# Redesigning a minibinder for a Streptomyces gamma-glutamylcyclotransferase family protein

The starting design is a 71-residue helical minibinder that rests its first and third helices against the target, a gamma-glutamylcyclotransferase family protein from Streptomyces. All structures and binding changes here come from computer predictions, not measurements.

Target sequence: MIEHPVGEERPFFVYGTLRPGGYNHDRFLAGRIGTEADAVLHGAVLHDGPGYPYVVPAHGGRVVGTLLTPSSGDYSDLFGLLDRLELPVGYERVAMDVERVRDGARVSAWVFLASPDAPLGPVIESGDWFDRP

Starting design: HEEEESESDELARKHVDFVIKRISKYSGNSEKVEKLIKKIKKAKDENSGDDSVFELFQKLIYEFYDELLDQ

Backbone model:
Amino acid sequence: MIEHPVGEERPFFVYGTLRPGGYNHDRFLAGRIGTEADAVLHGAVLHDGPGYPYVVPAHGGRVVGTLLTPSSGDYSDLFGLLDRLELPVGYERVAMDVERVRDGARVSAWVFLASPDAPLGPVIESGDWFDRP
Amino acid sequence: HEEEESESDELARKHVDFVIKRISKYSGNSEKVEKLIKKIKKAKDENSGDDSVFELFQKLIYEFYDELLDQ
């Protein structure tokens, strides 16, 4: 049994500053993204932070985000880049199913969740970093 | 204004401490990054106000990631 299948690529679900229109999108992702699709992560809630959000698992919650598929041939580089950017600052990468909005498809995606010890701000009730009070 | 602190500012300060702790463990940090960490700690000790600390934190994050991109 293959514990981690080689060659199985997953898009990345982003929900904060790396979303299209977010503060860090162009700086880190310019030229690396082939497609973008609106998506929703169920079973999680969005928390505020000091200019960037955290997401944690939570029954009944939902988080609004974007599925990013790497440009052709860029998957390995994007995977490594996102790990370098996210893991040191308190995120952990997990595979989760997200709902693609345009067709309702369930898509297995990489998601960067808050590490267990991250200080969480208040829940953002909309579940959408771009629609917060 | 230095005497007032919102709950949002208190949480943001906790996040600054949380992230600085993690960045400080990263073994490839440049002198420039280390100097920014020291400036943030000094601004906190001098009670320089949250805007000063958060501005320095944003510079730290930008520089830290810029150096990671160069690897």
């Amino acid at each position: 049994m293959i514990e981690h299948p080689v060659g199985e690529e997953r898009p990345f679900f982003v929900y904060g500053t790396l979303r299209p229109g977010g503060y860090n999108h162009d700086r880190f992702l310019a030229g690396r993204i082939g497609t973008e699709a609106d998506a929703v992560l169920h079973g999680a809630v969005l928390h505020d932070g000091p200019g960037y959000p955290y997401v944690v698992p939570a029954h009944g919650g939902r988080v609004v985000g974007t599925l990013l598929t790497p440009s052709s041939g860029d998957y390995s580089d994007l995977f490594g880049l996102l790990d370098r950017l996210e893991l040191p600052v308190g995120y952990e990468r997990v595979a989760m199913d997200v709902e693609r909005v345009r067709d309702g498809a369930r898509v297995s995606a990489w998601v960067f969740l808050a590490s267990p010890d991250a200080p969480l701000g208040p829940v953002i009730e909309s579940g959408d970093w771009f629609d917060r009070p | 204004h230095e005497e007032e602190e919102s709950e949002s500012d208190e949480l943001a300060r906790k996040h600054v401490d949380f992230v600085i702790k993690r960045i400080s463990k990263y073994s490839g940090n440049s002198e420039k990054v280390e100097k920014l960490i020291k400036k943030i700690k000094k601004a906190k000790d001098e009670n320089s106000g949250d805007d000063s600390v958060f501005e320095l934190f944003q510079k730290l994050i930008y520089e830290f990631y810029d150096e990671l991109l160069d690897q």

Along the binder's first helix, L11, K14, H15, F18, V19 and R22 cover target loops around P50, P88 and P119. From its third helix, Y62, F64, Y65, L68 and L69 meet the target's R27, F28, R84, L85, P88 and V89. Every change below is made in the binder.

## A12S/R22Y/Y65M/L69F

Q: Is A12S/R22Y/Y65M/L69F a predicted improvement over the starting design?

A: No, it's a step backward. Binder R22 had lain against target P88 and G90, and Y65 had hydrogen-bonded to the backbone of target L85. Methionine cannot replace that hydroxyl, but the new pose is too uncertain to blame any one change.

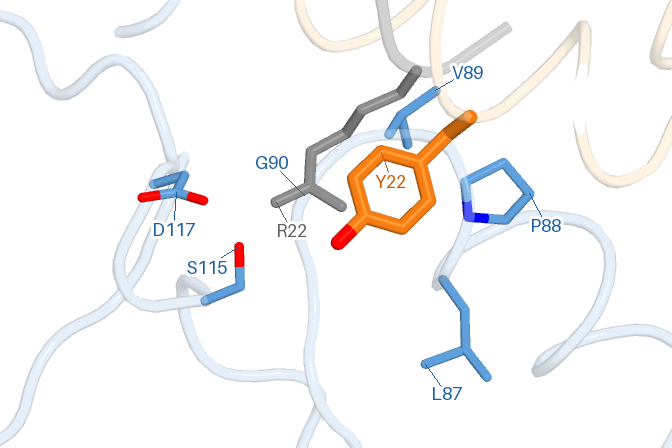
R22Y near target P88 and G90, with the old side chain gray, the new one orange and target residues blue. Each close-up shows one of several predicted models, with close polar atoms joined by dashes; only those that persist from model to model count as bonds in the text.

## A12Y/Y65V/D66E/L69F

Q: Does A12Y/Y65V/D66E/L69F show enhanced predicted affinity over the starting design?

A: No, it's comparable. Valine gives up the ring that binder Y65 set against target F28, L85 and V89. Without a reliable pose, it is unclear whether anything compensates.

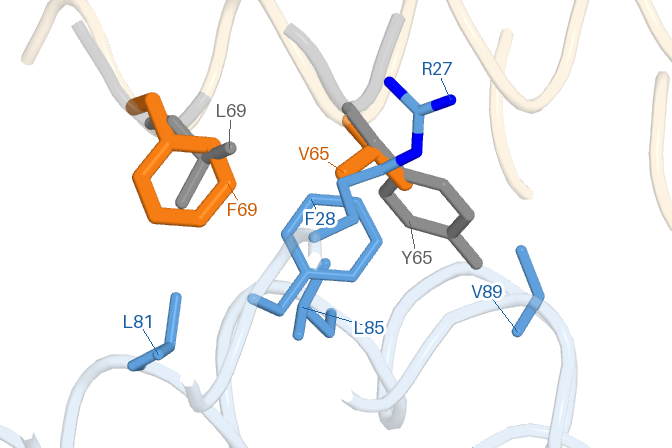
Y65V and L69F near target R27, F28 and L85.

## K14W/R22K

Q: Would K14W/R22K be expected to disrupt binding?

A: Yes, predicted binding weakens. Tryptophan adds bulk where binder K14 met target P119, while lysine keeps R22's charge with fewer hydrogen-bond donors. The binder's placement is uncertain, so either could be responsible.

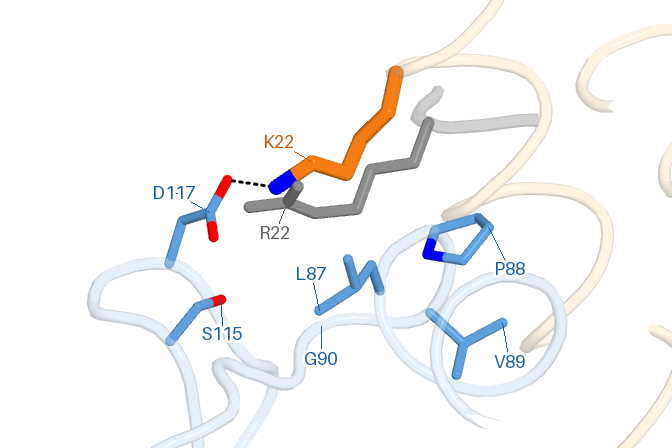
R22K near target P88, G90 and D117.

## L69F

Q: Is L69F predicted to bind more tightly than the starting design?

A: No, about as tightly. Binder L69 touches target F28, and a phenylalanine could in principle stack there, but no dependable pose emerges to show it.

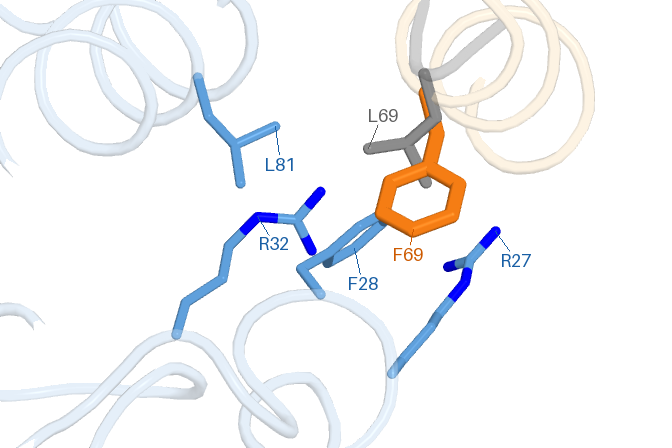
L69F near target R27, F28 and L81.

## L11W/F18V

Q: Is L11W/F18V a predicted improvement over the starting design?

A: No, it's on par. The binder gains bulk beside target G121 and loses the ring that covered target G90 and D117 through P119. The pose is unresolved, leaving the tie unexplained.

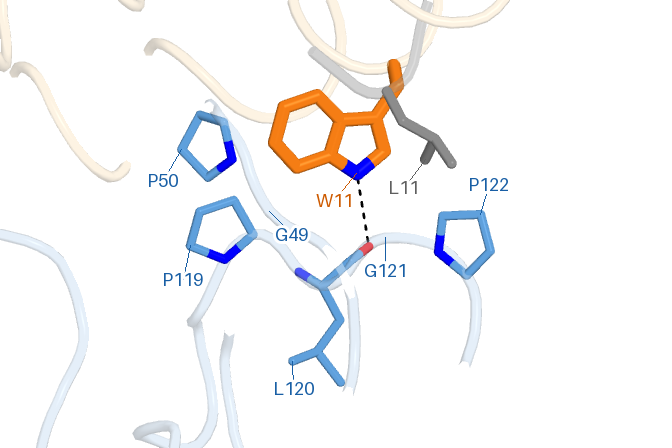
L11W near target P119, L120 and G121.

## Y62D/Y65E

Q: Does Y62D/Y65E show enhanced predicted affinity over the starting design?

A: Yes, greatly enhanced. Binder E65 loses the tyrosine's bond to the target L85 backbone, but forms a salt bridge with target R27 and a hydrogen bond to N24 while still touching F28 and L85. Binder D62 only grazes R27, where Y62 made firm contact.

Elsewhere, binder Y26 reaches target L87, and binder F57 and Q58 engage target P50. Acidic side chains plausibly suit the area around the positive R27, though the changes arrive together and share the credit. This becomes the best design so far.

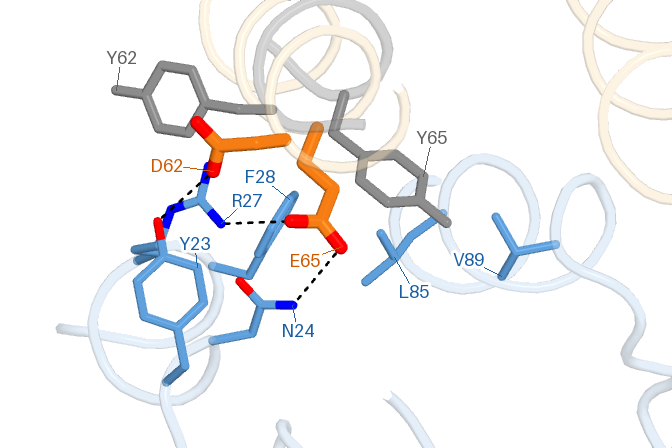
Y62D and Y65E near target N24, R27 and F28.

## E65D

Q: Would E65D be expected to disrupt binding?

A: Yes, severely, compared with the Y62D/Y65E design. Aspartate keeps the charge but is one carbon shorter. It loses the bonds to target N24 and R27 and only brushes F28 and L85, which suggests that an acid here needs glutamate's reach.

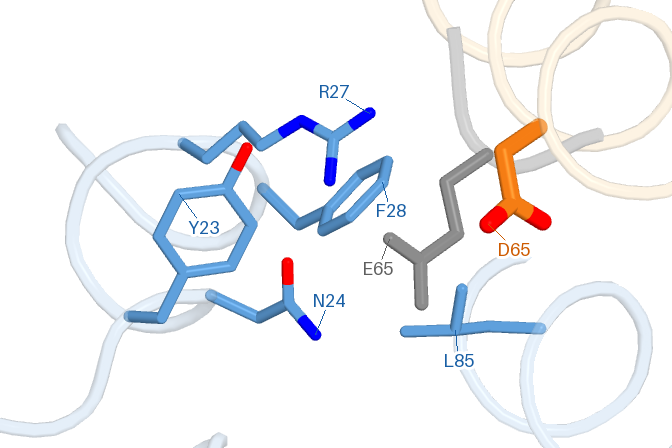
E65D near target N24, R27 and L85.

## F64M

Q: Is F64M predicted to bind more tightly than the best design so far?

A: No, about as tightly. Methionine keeps the contact with target P88 but lets go of V89. A flexible nonpolar side chain seems able to stand in for the ring, although F64 is retained.

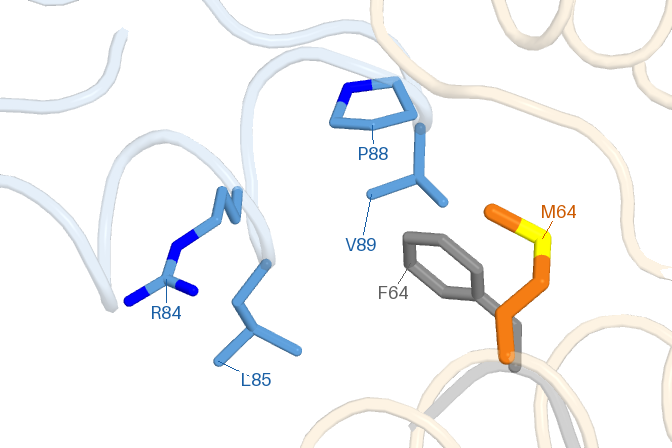
F64M near target P88 and V89.

## H15L

Q: Is H15L a predicted improvement over the best design so far?

A: No, it's a large step backward. Binder H15 sits against target P50, Y54 and P119, and hydrogen-bonds to the P119 backbone. Leucine's side chain cannot make that bond, a likely cause, though the new pose is too doubtful to confirm it.

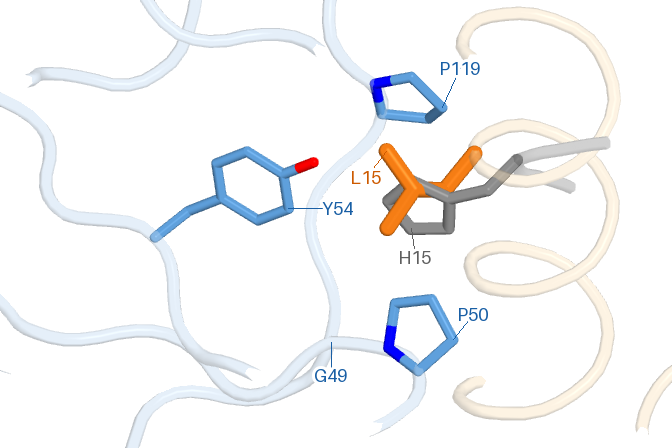
H15L near target P50, Y54 and P119.

## F18H/F54L

Q: Does F18H/F54L show enhanced predicted affinity over the best design so far?

A: No, it's sharply diminished. Histidine puts a smaller, polar ring where binder F18 covered target G90, A118 and P119, and leucine replaces the binder ring touching target P50. Either could cost nonpolar contact, but there is no trustworthy pose to check.

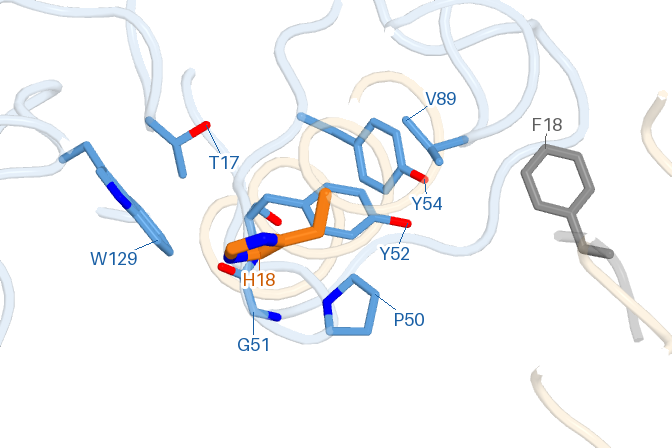
F18H laid onto the earlier design's pose, near target Y52, Y54 and V89.

## H15Q

Q: Would H15Q be expected to disrupt binding?

A: No, it enhances predicted binding. Glutamine keeps the hydrogen bond to the target P119 backbone and trades contact with target Y54 for G49. Binder L11 also settles against target P119 and L120, and binder I23 against target P88.

Together with H15L, this suggests that the position wants a hydrogen-bond donor, and that a flexible amide fits better than a ring. H15Q joins Y62D/Y65E in the best design so far.

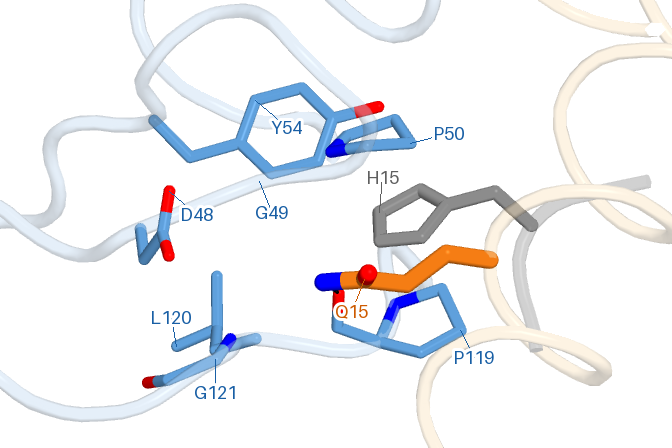
H15Q near target G49, P50 and P119.

## E34Q/D51E/E65Y/L68V

Q: Is E34Q/D51E/E65Y/L68V predicted to bind more tightly than the best design so far?

A: No, about as tightly. Binder Y65 gives up glutamate's polar bonds but spreads across target R27, F28, L85 and V89, while binder D62 picks up a salt bridge to R27. That handover may explain the tie. Binder V68 still meets target R84 and L85, and positions 34 and 51 stay off the interface.

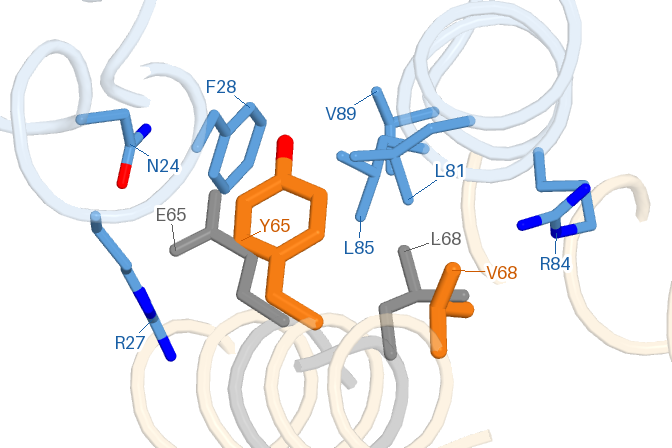
E65Y and L68V near target R27, F28, R84 and L85.

## R22K/F64L/E65D/L68K

Q: Is R22K/F64L/E65D/L68K a predicted improvement over the best design so far?

A: No, it's a large step backward. By now binder R22 bonds to the backbone of target L87 and Y91 and pairs with E92, a network lysine would struggle to match. Binder K68 may also bring a positive charge near target R84. The pose is uncertain, however, and E65D was already damaging alone.

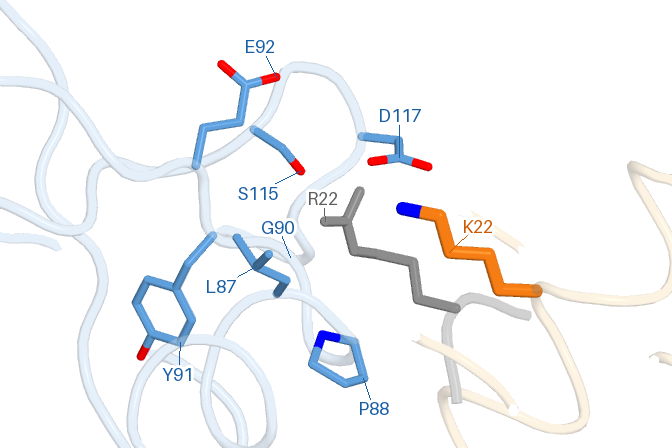
R22K near target L87, Y91 and E92.

## Q15V/F18M/E65M/D66Y

Q: Does Q15V/F18M/E65M/D66Y show enhanced predicted affinity over the best design so far?

A: No, it's greatly diminished. Binder V15 loses the hydrogen bond to target P119, M65 loses the bonds to target N24 and R27, and Y66 drops another salt bridge to R27. Binder M18 keeps phenylalanine's contacts, so the missing polar links are the likelier cause.

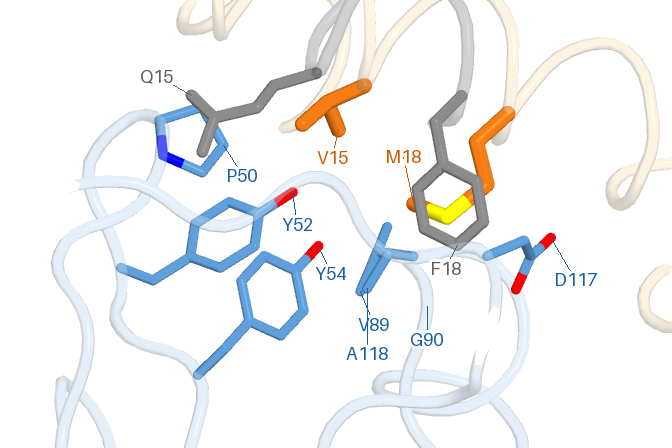
Q15V and F18M near target P50, G90 and A118.

## L11I/L69E

Q: Would L11I/L69E be expected to disrupt binding?

A: Yes, severely, compared with the best design so far. Binder L11 had rested along target P119 through G121, and binder L69 against target R27 and F28. The changes alter shape at one site and charge at the other, but no reliable pose shows what causes the drop.

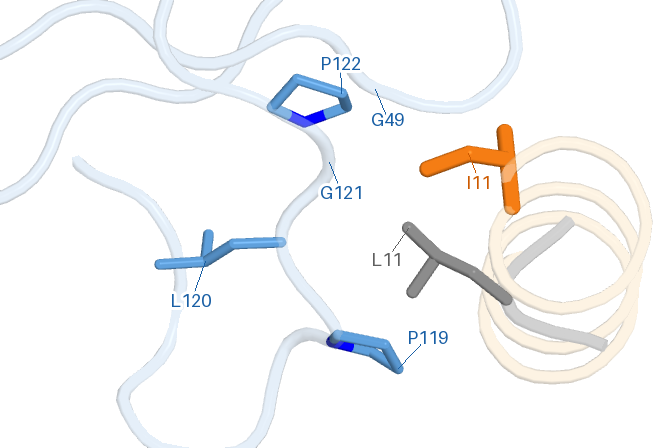
L11I laid onto the earlier design's pose, near target P119, L120 and G121.

## L11K/R22G/F54Y/E65L

Q: Is L11K/R22G/F54Y/E65L predicted to bind more tightly than the best design so far?

A: No, far less tightly. Binder K11 leaves the target surface, G22 loses arginine's network around target E92, and Y54 only skims target P50. Binder L65 keeps nonpolar contact but cannot bond to target N24 or R27. Binder D62 again pairs with R27, apparently too little to offset these losses.

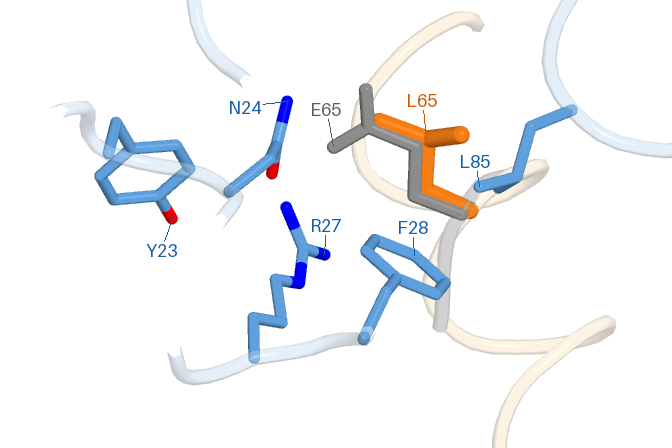
E65L near target N24, R27 and F28.

## L11I/K44L/L68V/L69E

Q: Is L11I/K44L/L68V/L69E a predicted improvement over the best design so far?

A: Yes, an improvement, and the changes are kept. Binder E69 adds a salt bridge to target R27, and V68 touches target F28 as well as R84 and L85. New hydrogen bonds link binder Q15 to the target D48 backbone and binder Q71 to target R84. Binder I11 makes only light contact, and L44 has no steady target partner.

L11I/L69E fared badly by itself, so adding K44L/L68V reverses the outcome. The smaller valine may help the helix end settle, but its effect cannot be separated from K44L's.

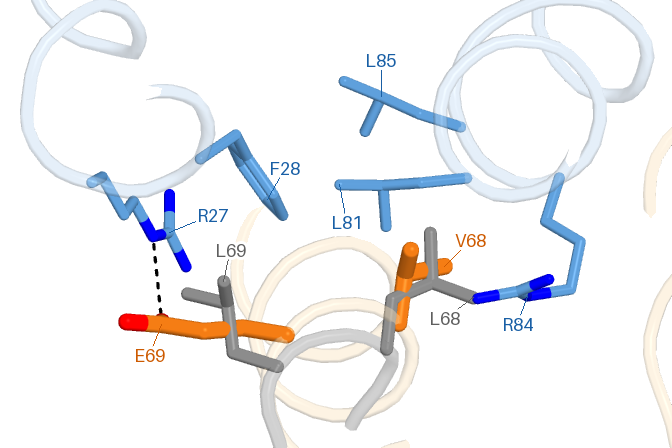
L68V and L69E near target R27, F28 and R84.

## What the target wants

The best design overall carries L11I/H15Q/K44L/Y62D/Y65E/L68V/L69E. It has a confidently modelled interface and is predicted to bind far better than the start.

Final design: HEEEESESDEIARKQVDFVIKRISKYSGNSEKVEKLIKKIKKALDENSGDDSVFELFQKLIDEFEDEVEDQ

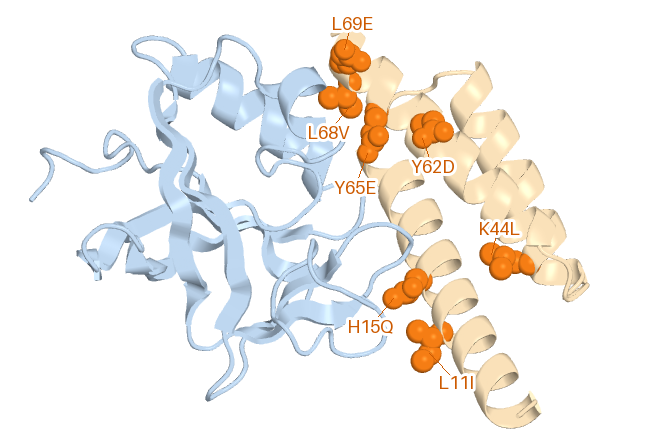
The final complex, with the target pale blue, the binder pale orange and side chains that differ from the start as orange spheres.

On the binder's first helix, the predictions favor a hydrogen-bond donor at 15, with glutamine the best of those tried, reaching the target backbone at D48 and P119. They also support keeping F18 over target G90 and P119, and R22 beside target L87, Y91 and E92, although neither position was changed alone.

On the third helix, they favor acids around target R27, supplied by binder E65, D66 and E69, with E69 succeeding only alongside other changes. Tyrosine at 65 can hold level in a design where D62 pairs with R27. Nonpolar side chains suit binder positions 64 and 68, against target F28, L85 and P88.

The clearest things to avoid are leucine at 15 and the short aspartate at 65, each a large predicted loss alone. Every design that replaces binder R22 also fares worse.